Client: My target is a BFN domain-containing protein from Actinomycetota: MIEMKIINVQEVLPTNVPVVILQEESGNRLLPIFIGRPEATAIGLSLANQDPPRPMTHDLLATIVELLGFKVERIEITELREKTFFADIYFRGPNGVEVVSSRPSDALAIAVRTGATIYADEGVMDQASYLAEEEDTLSETQIDDFRDFLDSVNPDDFA

My starting design is an 84-residue minibinder: NLRINLIIAFILFPGQKDRIREIIRRLREAEDSGDDEEKEKLRKELHEAFYELYMKMKDIFEDPEFREKARDGEVDPPAFARKR

Co-folded model of the target and the binder:
């Protein structure tokens, strides 16, 4: 198991599909996971320390877990099978550990709210991770060229 | 964050990454030498390369199977890119 951190959640142009990007705590491999918008919103609000006026589903889940006397100990992204990532959530309770299968997006939304440690299996990283190249820095001019290109396409293509 | 958007696109399409990086390298050389004709040619090539990358990304993201699996929070995008 490799310890991971969430480094970003954002929408990816052109169609604004949400992605969460994980990085090794002690390395430079990235694990991008494309996720649903409700879950991306839940992760993004928590990372930005923005509390909605009413608790959202993942806030309520974290509250119920704590009310029942459990602690979210960790999550593990355990498998990539048939284009699909799988995760487990480890709950520490009064009588030991309980494990619940979960989508990675939900497990991550819970982890950011509870402070649970995030892990990825080495097999998952071997199959789906990418090196963050230290020299793969696009200059501001080159990012501006990309921005100018994006402005030159019809804005309706982003709907 | 446009930088991260490009990183994701390059992860999905490493051949386009190599192409765009080479065009950028040549454009930097043309800027240093003041070769205005080569600069204009390379800016057009860069625009075409970005357009192709944009269309490849759009094709993956509009795939119904991809959209269904992404809504479930479970998707490995490179598996969809390899069909393109």
């Amino acid at each position: 198991m490799i310890e991971m951190k969430i480094i970003n959640v954002q929408e990816v142009l052109p169609t604004n599909v949400p992605v969460v990007i994980l990085q090794e705590e002690s390395g430079n491999r990235l694990l991008p996971i494309f996720i649903g918008r409700p879950e991306a919103t839940a992760i993004g609000l928590s990372l930005a320390n923005q509390d909605p006026p009413r608790p959202m589903t993942h806030d309520l889940l974290a509250t119920i877990v704590e009310l029942l006397g459990f602690k979210v100990e960790r999550i593990e992204i355990t498998e990539l099978r048939e284009k699909t990532f799988f995760a487990d959530i480890y709950f520490r309770g009064p009588n030991g550990v309980e494990v619940v299968s979960s989508r990675p997006s939900d497990a991550l939304a819970i982890a950011v709210r509870t402070g649970a440690t995030i892990y990825a299996d080495e097999g998952v990283m071997d199959q789906a991770s990418y090196l963050a190249e230290e020299e793969d820095t696009l200059s501001e001019t080159q990012i501006d060229d990309f921005r100018d290109f994006l402005d030159s396409v019809n804005p309706d293509d982003f709907a | 964050n446009l930088r991260i958007n490009l990183i994701i696109a390059f992860i999905l399409f490493p051949g386009q990454k190599d192409r765009i990086r080479e065009i950028i390298r040549r454009l930097r050389e043309a800027e240093d030498s003041g070769d205005d004709e080569e600069k204009e040619k390379l800016r057009k090539e860069l625009h075409e390369a970005f357009y192709e990358l944009y269309m490849k990304m759009k094709d993956i993201f509009e795939d119904p199977e991809f959209r269904e699996k992404a809504r479930d929070g479970e998707v490995d995008p490179p598996a969809f890119a390899r069909k393109r």

Where do they meet?

Consultant: Binder helices 1 and 3 lie against the target helix bearing Phe146 and Phe149 and the region around Pro14, while a binder loop pairs with target strands at Phe34 and Phe85. All structures and binding effects here are computed, not measured.

Client: Binder Leu2 touches target Ile143, Phe146 and Arg147, Tyr51 touches Phe149, and Gly73 grazes the Phe34 region. Do Leu2Phe, Tyr51Leu and Gly73Ala reduce affinity?

Consultant: Yes, predicted affinity decreases. Phe2 trades target Ile143 and Phe146 for Leu150, Leu51 adds Phe158, and Ala73 meets Thr84. The ring may fit poorly at position 2, but any of the three could be responsible.

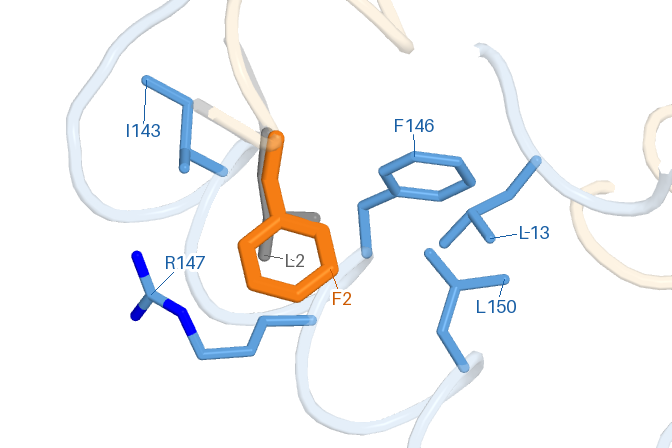
Leu2Phe near target Phe146, Arg147 and Leu150, with the old side chain gray, the new orange and target residues blue. Dashes in these pictures mark polar contacts in a single prediction; the description keeps to bonds found in a majority of the models.

Client: Phe50 contacts target Asp145, Phe146 and Phe149; Glu74 contacts target Thr84, Phe85 and Arg103. How would a binder carrying Phe50Tyr and Glu74Asp fare?

Consultant: Likely on par with the start, which remains the running best. Tyr50 keeps both phenylalanine contacts, and Asp74 hydrogen-bonds to target Ser105. The mutations may be neutral or may offset each other.

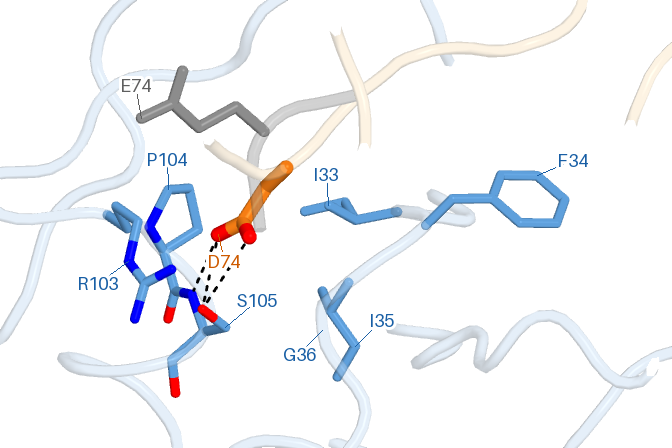
Glu74Asp near target Ile33, Ile35, Pro104 and Ser105.

Client: Tyr54 rests against target Pro14, Phe149, Leu150 and Phe158. Would binding suffer with Tyr54Leu?

Consultant: No, predicted binding improves, and this becomes the running best. Leu54 exchanges target Leu150 for Phe146, while binder Leu2 reaches Leu150 and binder Tyr51 reaches Phe158. A smaller side chain without a hydroxyl probably lets these hydrophobic surfaces settle together.

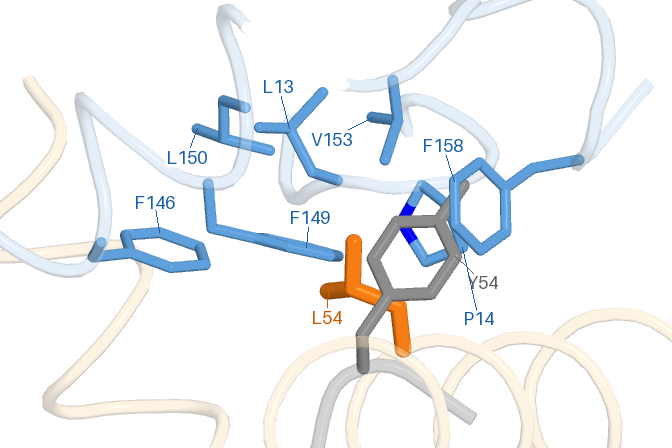
Tyr54Leu among target Pro14, Phe146, Phe149 and Phe158.

Client: Leu46 leans on target Asp145. What does Leu46Met do to affinity?

Consultant: Nothing meaningful in the predictions, so Leu46 stays. Methionine touches the same aspartate, apparently offering that charged group nothing more than leucine does.

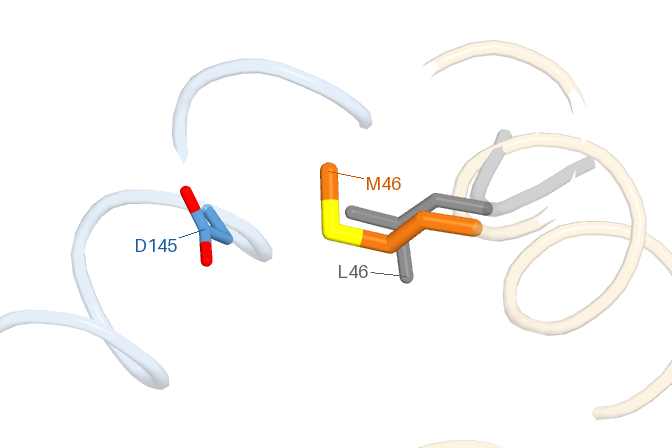
Leu46Met beside target Asp145.

Client: Phe66 covers target Val17 and Phe34; Glu74 now hydrogen-bonds to target Phe85 and Ser105. Do Phe66Asn and Glu74Ala cost us anything?

Consultant: Yes, much of the predicted binding. Asn66 makes no lasting contact, and Ala74 shifts toward target Leu80 and Lys83. Binder Val75 also loses its backbone bond to Phe34. Both lost hydrophobic cover and altered strand pairing may contribute.

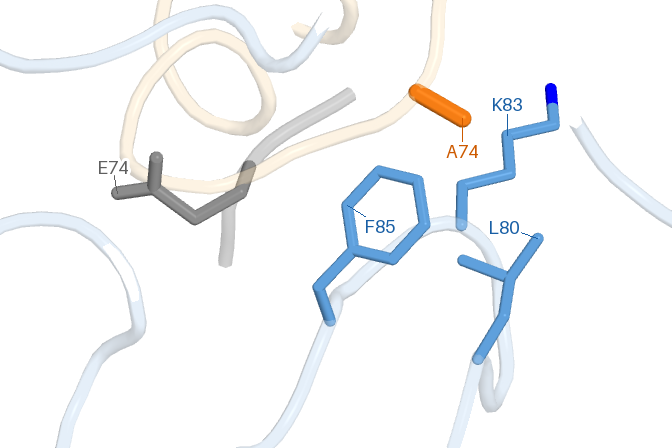
Glu74Ala near target Leu80, Lys83 and Phe85, with the old binder laid onto the new pose.

Client: Phe50 still touches target Asp145, Phe146 and Phe149, and Glu74 bonds to target Ser105. Do Phe50Ala and Glu74Asp reduce affinity?

Consultant: Yes, computed affinity falls. Asp74 holds Ser105, and Ala50 reaches both phenylalanines, though with only a methyl group. Since Asp74 is tolerated alongside Tyr50, the missing ring is the likelier cause.

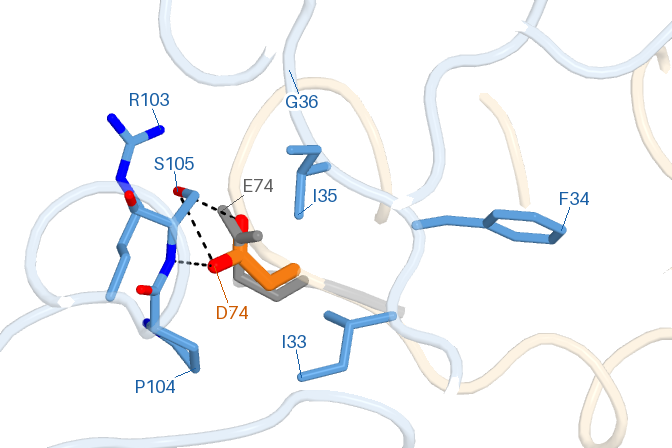
Glu74Asp beside target Ile33, Ile35 and Ser105.

Client: Ile4 touches target Gln10 and Ile21, Ile8 touches target Ile21 and Pro32, and Phe50 sits as before. How would Ile4Leu, Ile8Met and Phe50Val fare?

Consultant: Likely far worse than the running best. The binder cannot be placed reliably, so contacts cannot explain this trial. Keeping these positions hydrophobic is apparently not enough.

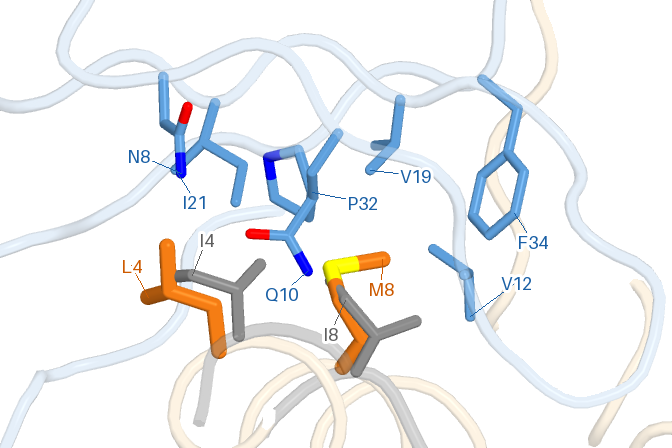
Ile8Met and Ile4Leu with target Gln10, Ile21 and Pro32.

Client: Ile4 meets target Gln10 and Ile21, Glu65 brushes target Lys83, and Phe80 has no stable partner. Would binding suffer with Ile4His, Glu65Leu and Phe80Trp?

Consultant: Yes, it is predicted to suffer. His4 hydrogen-bonds to target Asn8 and Gln10, Leu65 and Trp80 make no lasting contact, and binder Phe66 leaves Val17. New hydrogen bonds may not repay the cost of taking polar groups out of water.

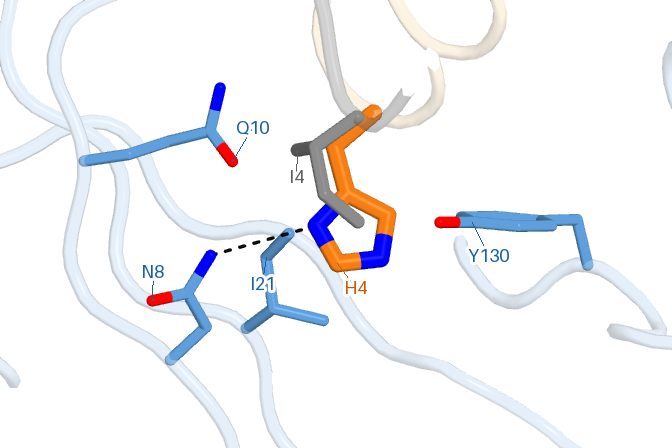
Ile4His near target Asn8, Gln10 and Ile21.

Client: Asn1's backbone bonds to target Gln10, His47 touches Phe149, Asp72 grazes Arg103, and Phe80 remains unengaged. What do Asn1Ile, His47Leu, Asp72Asn and Phe80Trp do to affinity?

Consultant: They lower predicted affinity sharply. Ile1 keeps its bond, Leu47 adds target Phe146, Asn72's backbone bonds to Arg103, and Trp80 meets target Lys83. However, binder Leu2 loses Arg147 and Leu150, and binder Arg3 loses its bond to Leu138. Disturbing helix 1 may outweigh the gains.

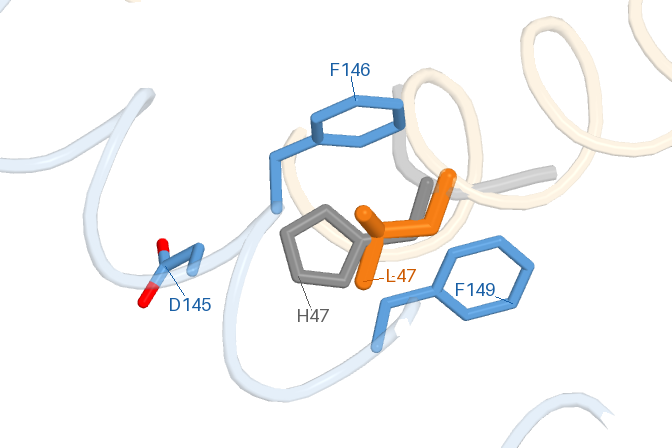
His47Leu near target Phe146 and Phe149, with the old binder laid onto the new pose.

Client: Asp76 touches target Leu80 and Phe85 and pairs with the target backbone at Lys83; Ala81 has no regular partner. Do Asp76Tyr and Ala81Glu cost us anything?

Consultant: Yes, modelled binding weakens. Tyr76 reaches target Gln127 and Ala128 but gives up the Lys83 pairing, while Glu81 stays unengaged. Accommodating the ring may pull the loop out of alignment.

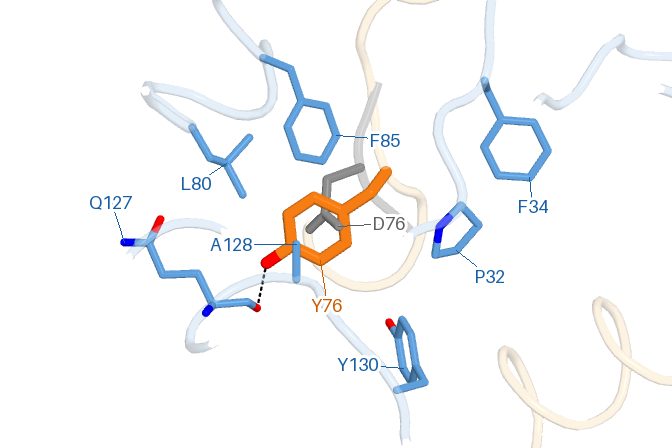
Asp76Tyr among target Leu80, Phe85, Gln127 and Ala128.

Client: Asn1 bonds through its backbone to target Gln10, and Arg21 skims target Thr137 and Gln142. Do Asn1Ser and Arg21Gln reduce affinity?

Consultant: No, predicted affinity increases, and both are carried forward. Their own contacts are essentially unchanged, though binder Ile8 gains target Val19. The contacts offer no clear explanation.

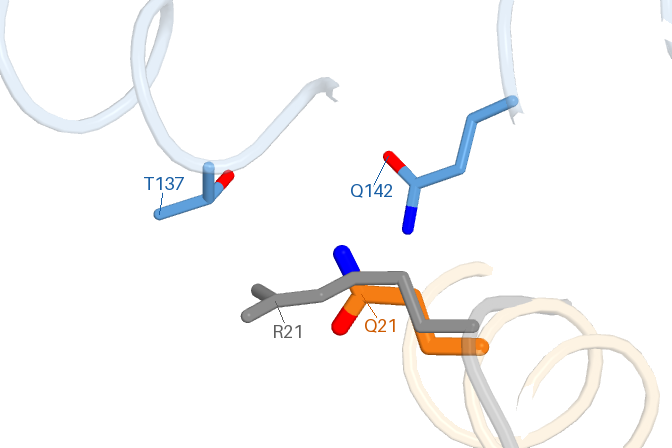
Arg21Gln near target Thr137 and Gln142.

Client: Arg3 bonds to target Leu138, forms a salt bridge with Glu140 and touches Ile143; Glu74 now rests on target Arg103 and Pro104. How would Arg3Val and Glu74Tyr fare?

Consultant: Likely far worse than the running best. Val3 retains only Ile143, and Tyr74 moves toward target Leu80 and Tyr130, pairing with target Lys83 as Ala74 does. The lost polar anchors and the shifted loop are both plausible causes.

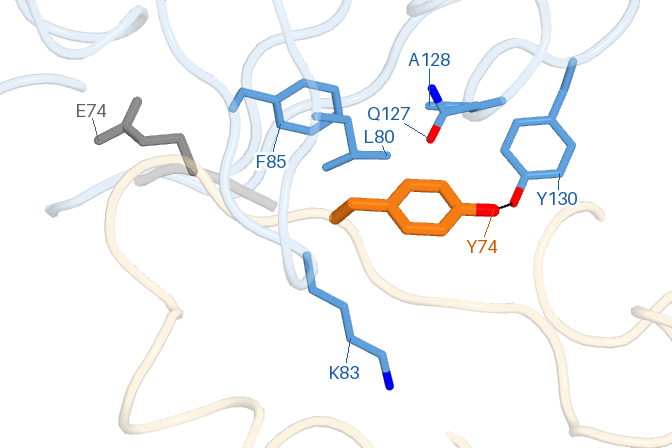
Glu74Tyr near target Leu80, Lys83 and Tyr130, with the old binder laid onto the new pose.

Client: Leu2 contacts target Phe146, Arg147 and Leu150, Ile24 touches Gln142, and Glu62 grazes Thr15. Would binding suffer with Leu2Trp, Ile24Val and Glu62Ser?

Consultant: Yes, a large loss is expected. Trp2 trades target Phe146 for Leu13, Val24 keeps Gln142, and Ser62 has no stable partner. Both aromatics at position 2 lose Phe146, suggesting too much bulk, though neither trial isolates that effect.

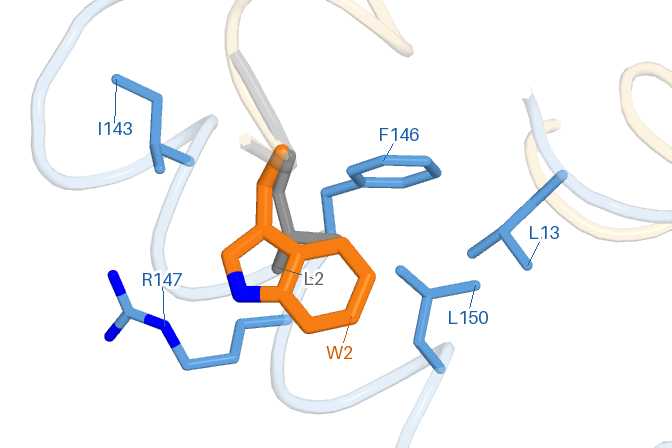
Leu2Trp among target Leu13, Phe146, Arg147 and Leu150.

Client: Leu46 touches target Asp145, Tyr51 touches Phe149 and Phe158, and Phe61 spans target Val12, Pro14, Thr15, Val17 and Phe34. What do Leu46Gln, Tyr51Phe and Phe61Tyr do?

Consultant: They lower computed affinity. Gln46 hydrogen-bonds to Asp145 and Phe51 adds target Asp157, but Tyr61 loses Val12 and Pro14, and binder Phe66 loses Val17. The added hydroxyl may suit this largely nonpolar patch poorly.

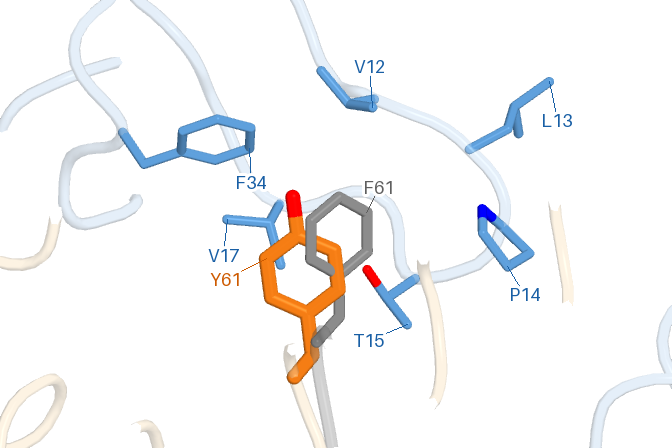
Phe61Tyr near target Val12, Pro14, Val17 and Phe34.

Client: Ile24 rests on target Gln142, while Lys39 and Pro78 lack lasting contacts. Do Ile24Glu, Lys39Arg and Pro78Glu cost us anything?

Consultant: No, predicted binding strengthens, giving a new running best. Glu24 hydrogen-bonds to Gln142, which may outweigh repulsion from nearby target Asp145. Arg39 and Glu78 find no steady partner here, though they could contribute indirectly.

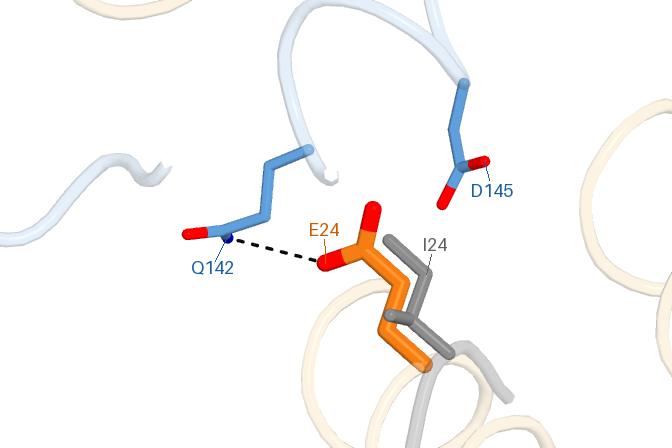
Ile24Glu beside target Gln142 and Asp145.

Client: Ala9 is unengaged, Lys69 bonds to target Glu82's backbone, and Ala70 and Glu74 now only skim the region around target Phe34. Do Ala9Gly, Lys69Leu, Ala70Val and Glu74Asp reduce affinity?

Consultant: No, predicted affinity rises, and all four are kept. Leu69 lies against target Lys83 and Thr84. Asp74 nestles against target Ile33, Ile35 and Pro104, hydrogen-bonding to Phe85 and Ser105. Gly9 and Val70 add no contacts. The shorter acid may help seat the loop, but its earlier trials show no gain, so it cannot take sole credit.

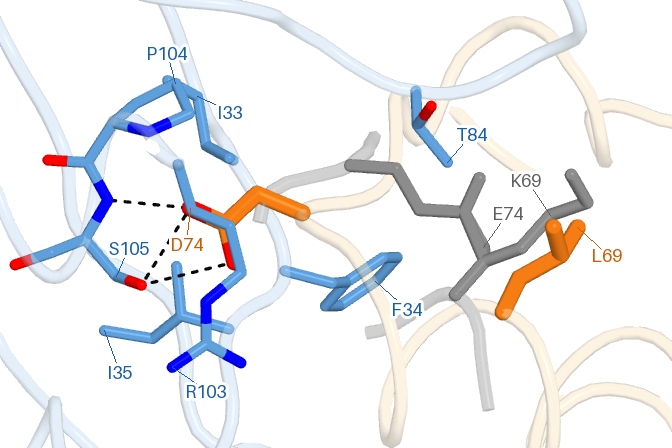
Glu74Asp and Lys69Leu near target Ile33, Thr84, Pro104 and Ser105.

Client: Which design is best overall?

Consultant: The one carrying Asn1Ser, Ala9Gly, Arg21Gln, Ile24Glu, Lys39Arg, Tyr54Leu, Lys69Leu, Ala70Val, Glu74Asp and Pro78Glu. Its interface is confidently modelled, and it is predicted to bind far better than the start: SLRINLIIGFILFPGQKDRIQEIERRLREAEDSGDDEEREKLRKELHEAFYELLMKMKDIFEDPEFRELVRDGDVDPEAFARKR

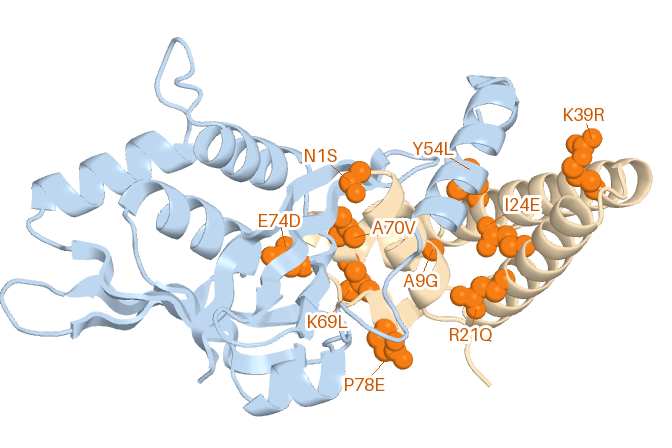
The final complex, with the target pale blue, the binder pale orange and side chains that differ from the start as orange spheres.

Client: What does this target want from a binder?

Consultant: The predictions favor well-fitted hydrophobic side chains around target Phe146 and Phe149: leucine at binder positions 2 and 54, and an aromatic ring at 50. Only Leu54's benefit is isolated; the other preferences are inferred from combined mutations. The favored designs keep binder Phe61 and Phe66 over target Val17 and Phe34, and isoleucine at 4 and 8 against the target strands.

For polar contacts, they favor binder Arg3 by target Leu138 and Glu140, a hydrogen-bonding residue such as Glu24 by target Gln142, and an acid at 74 near target Ser105, with binder residues 74 to 76 maintaining their backbone pairing. They disfavor aromatics at 2, small side chains at 50, a hydroxyl at 61, and mutations that gain contacts while shifting that loop.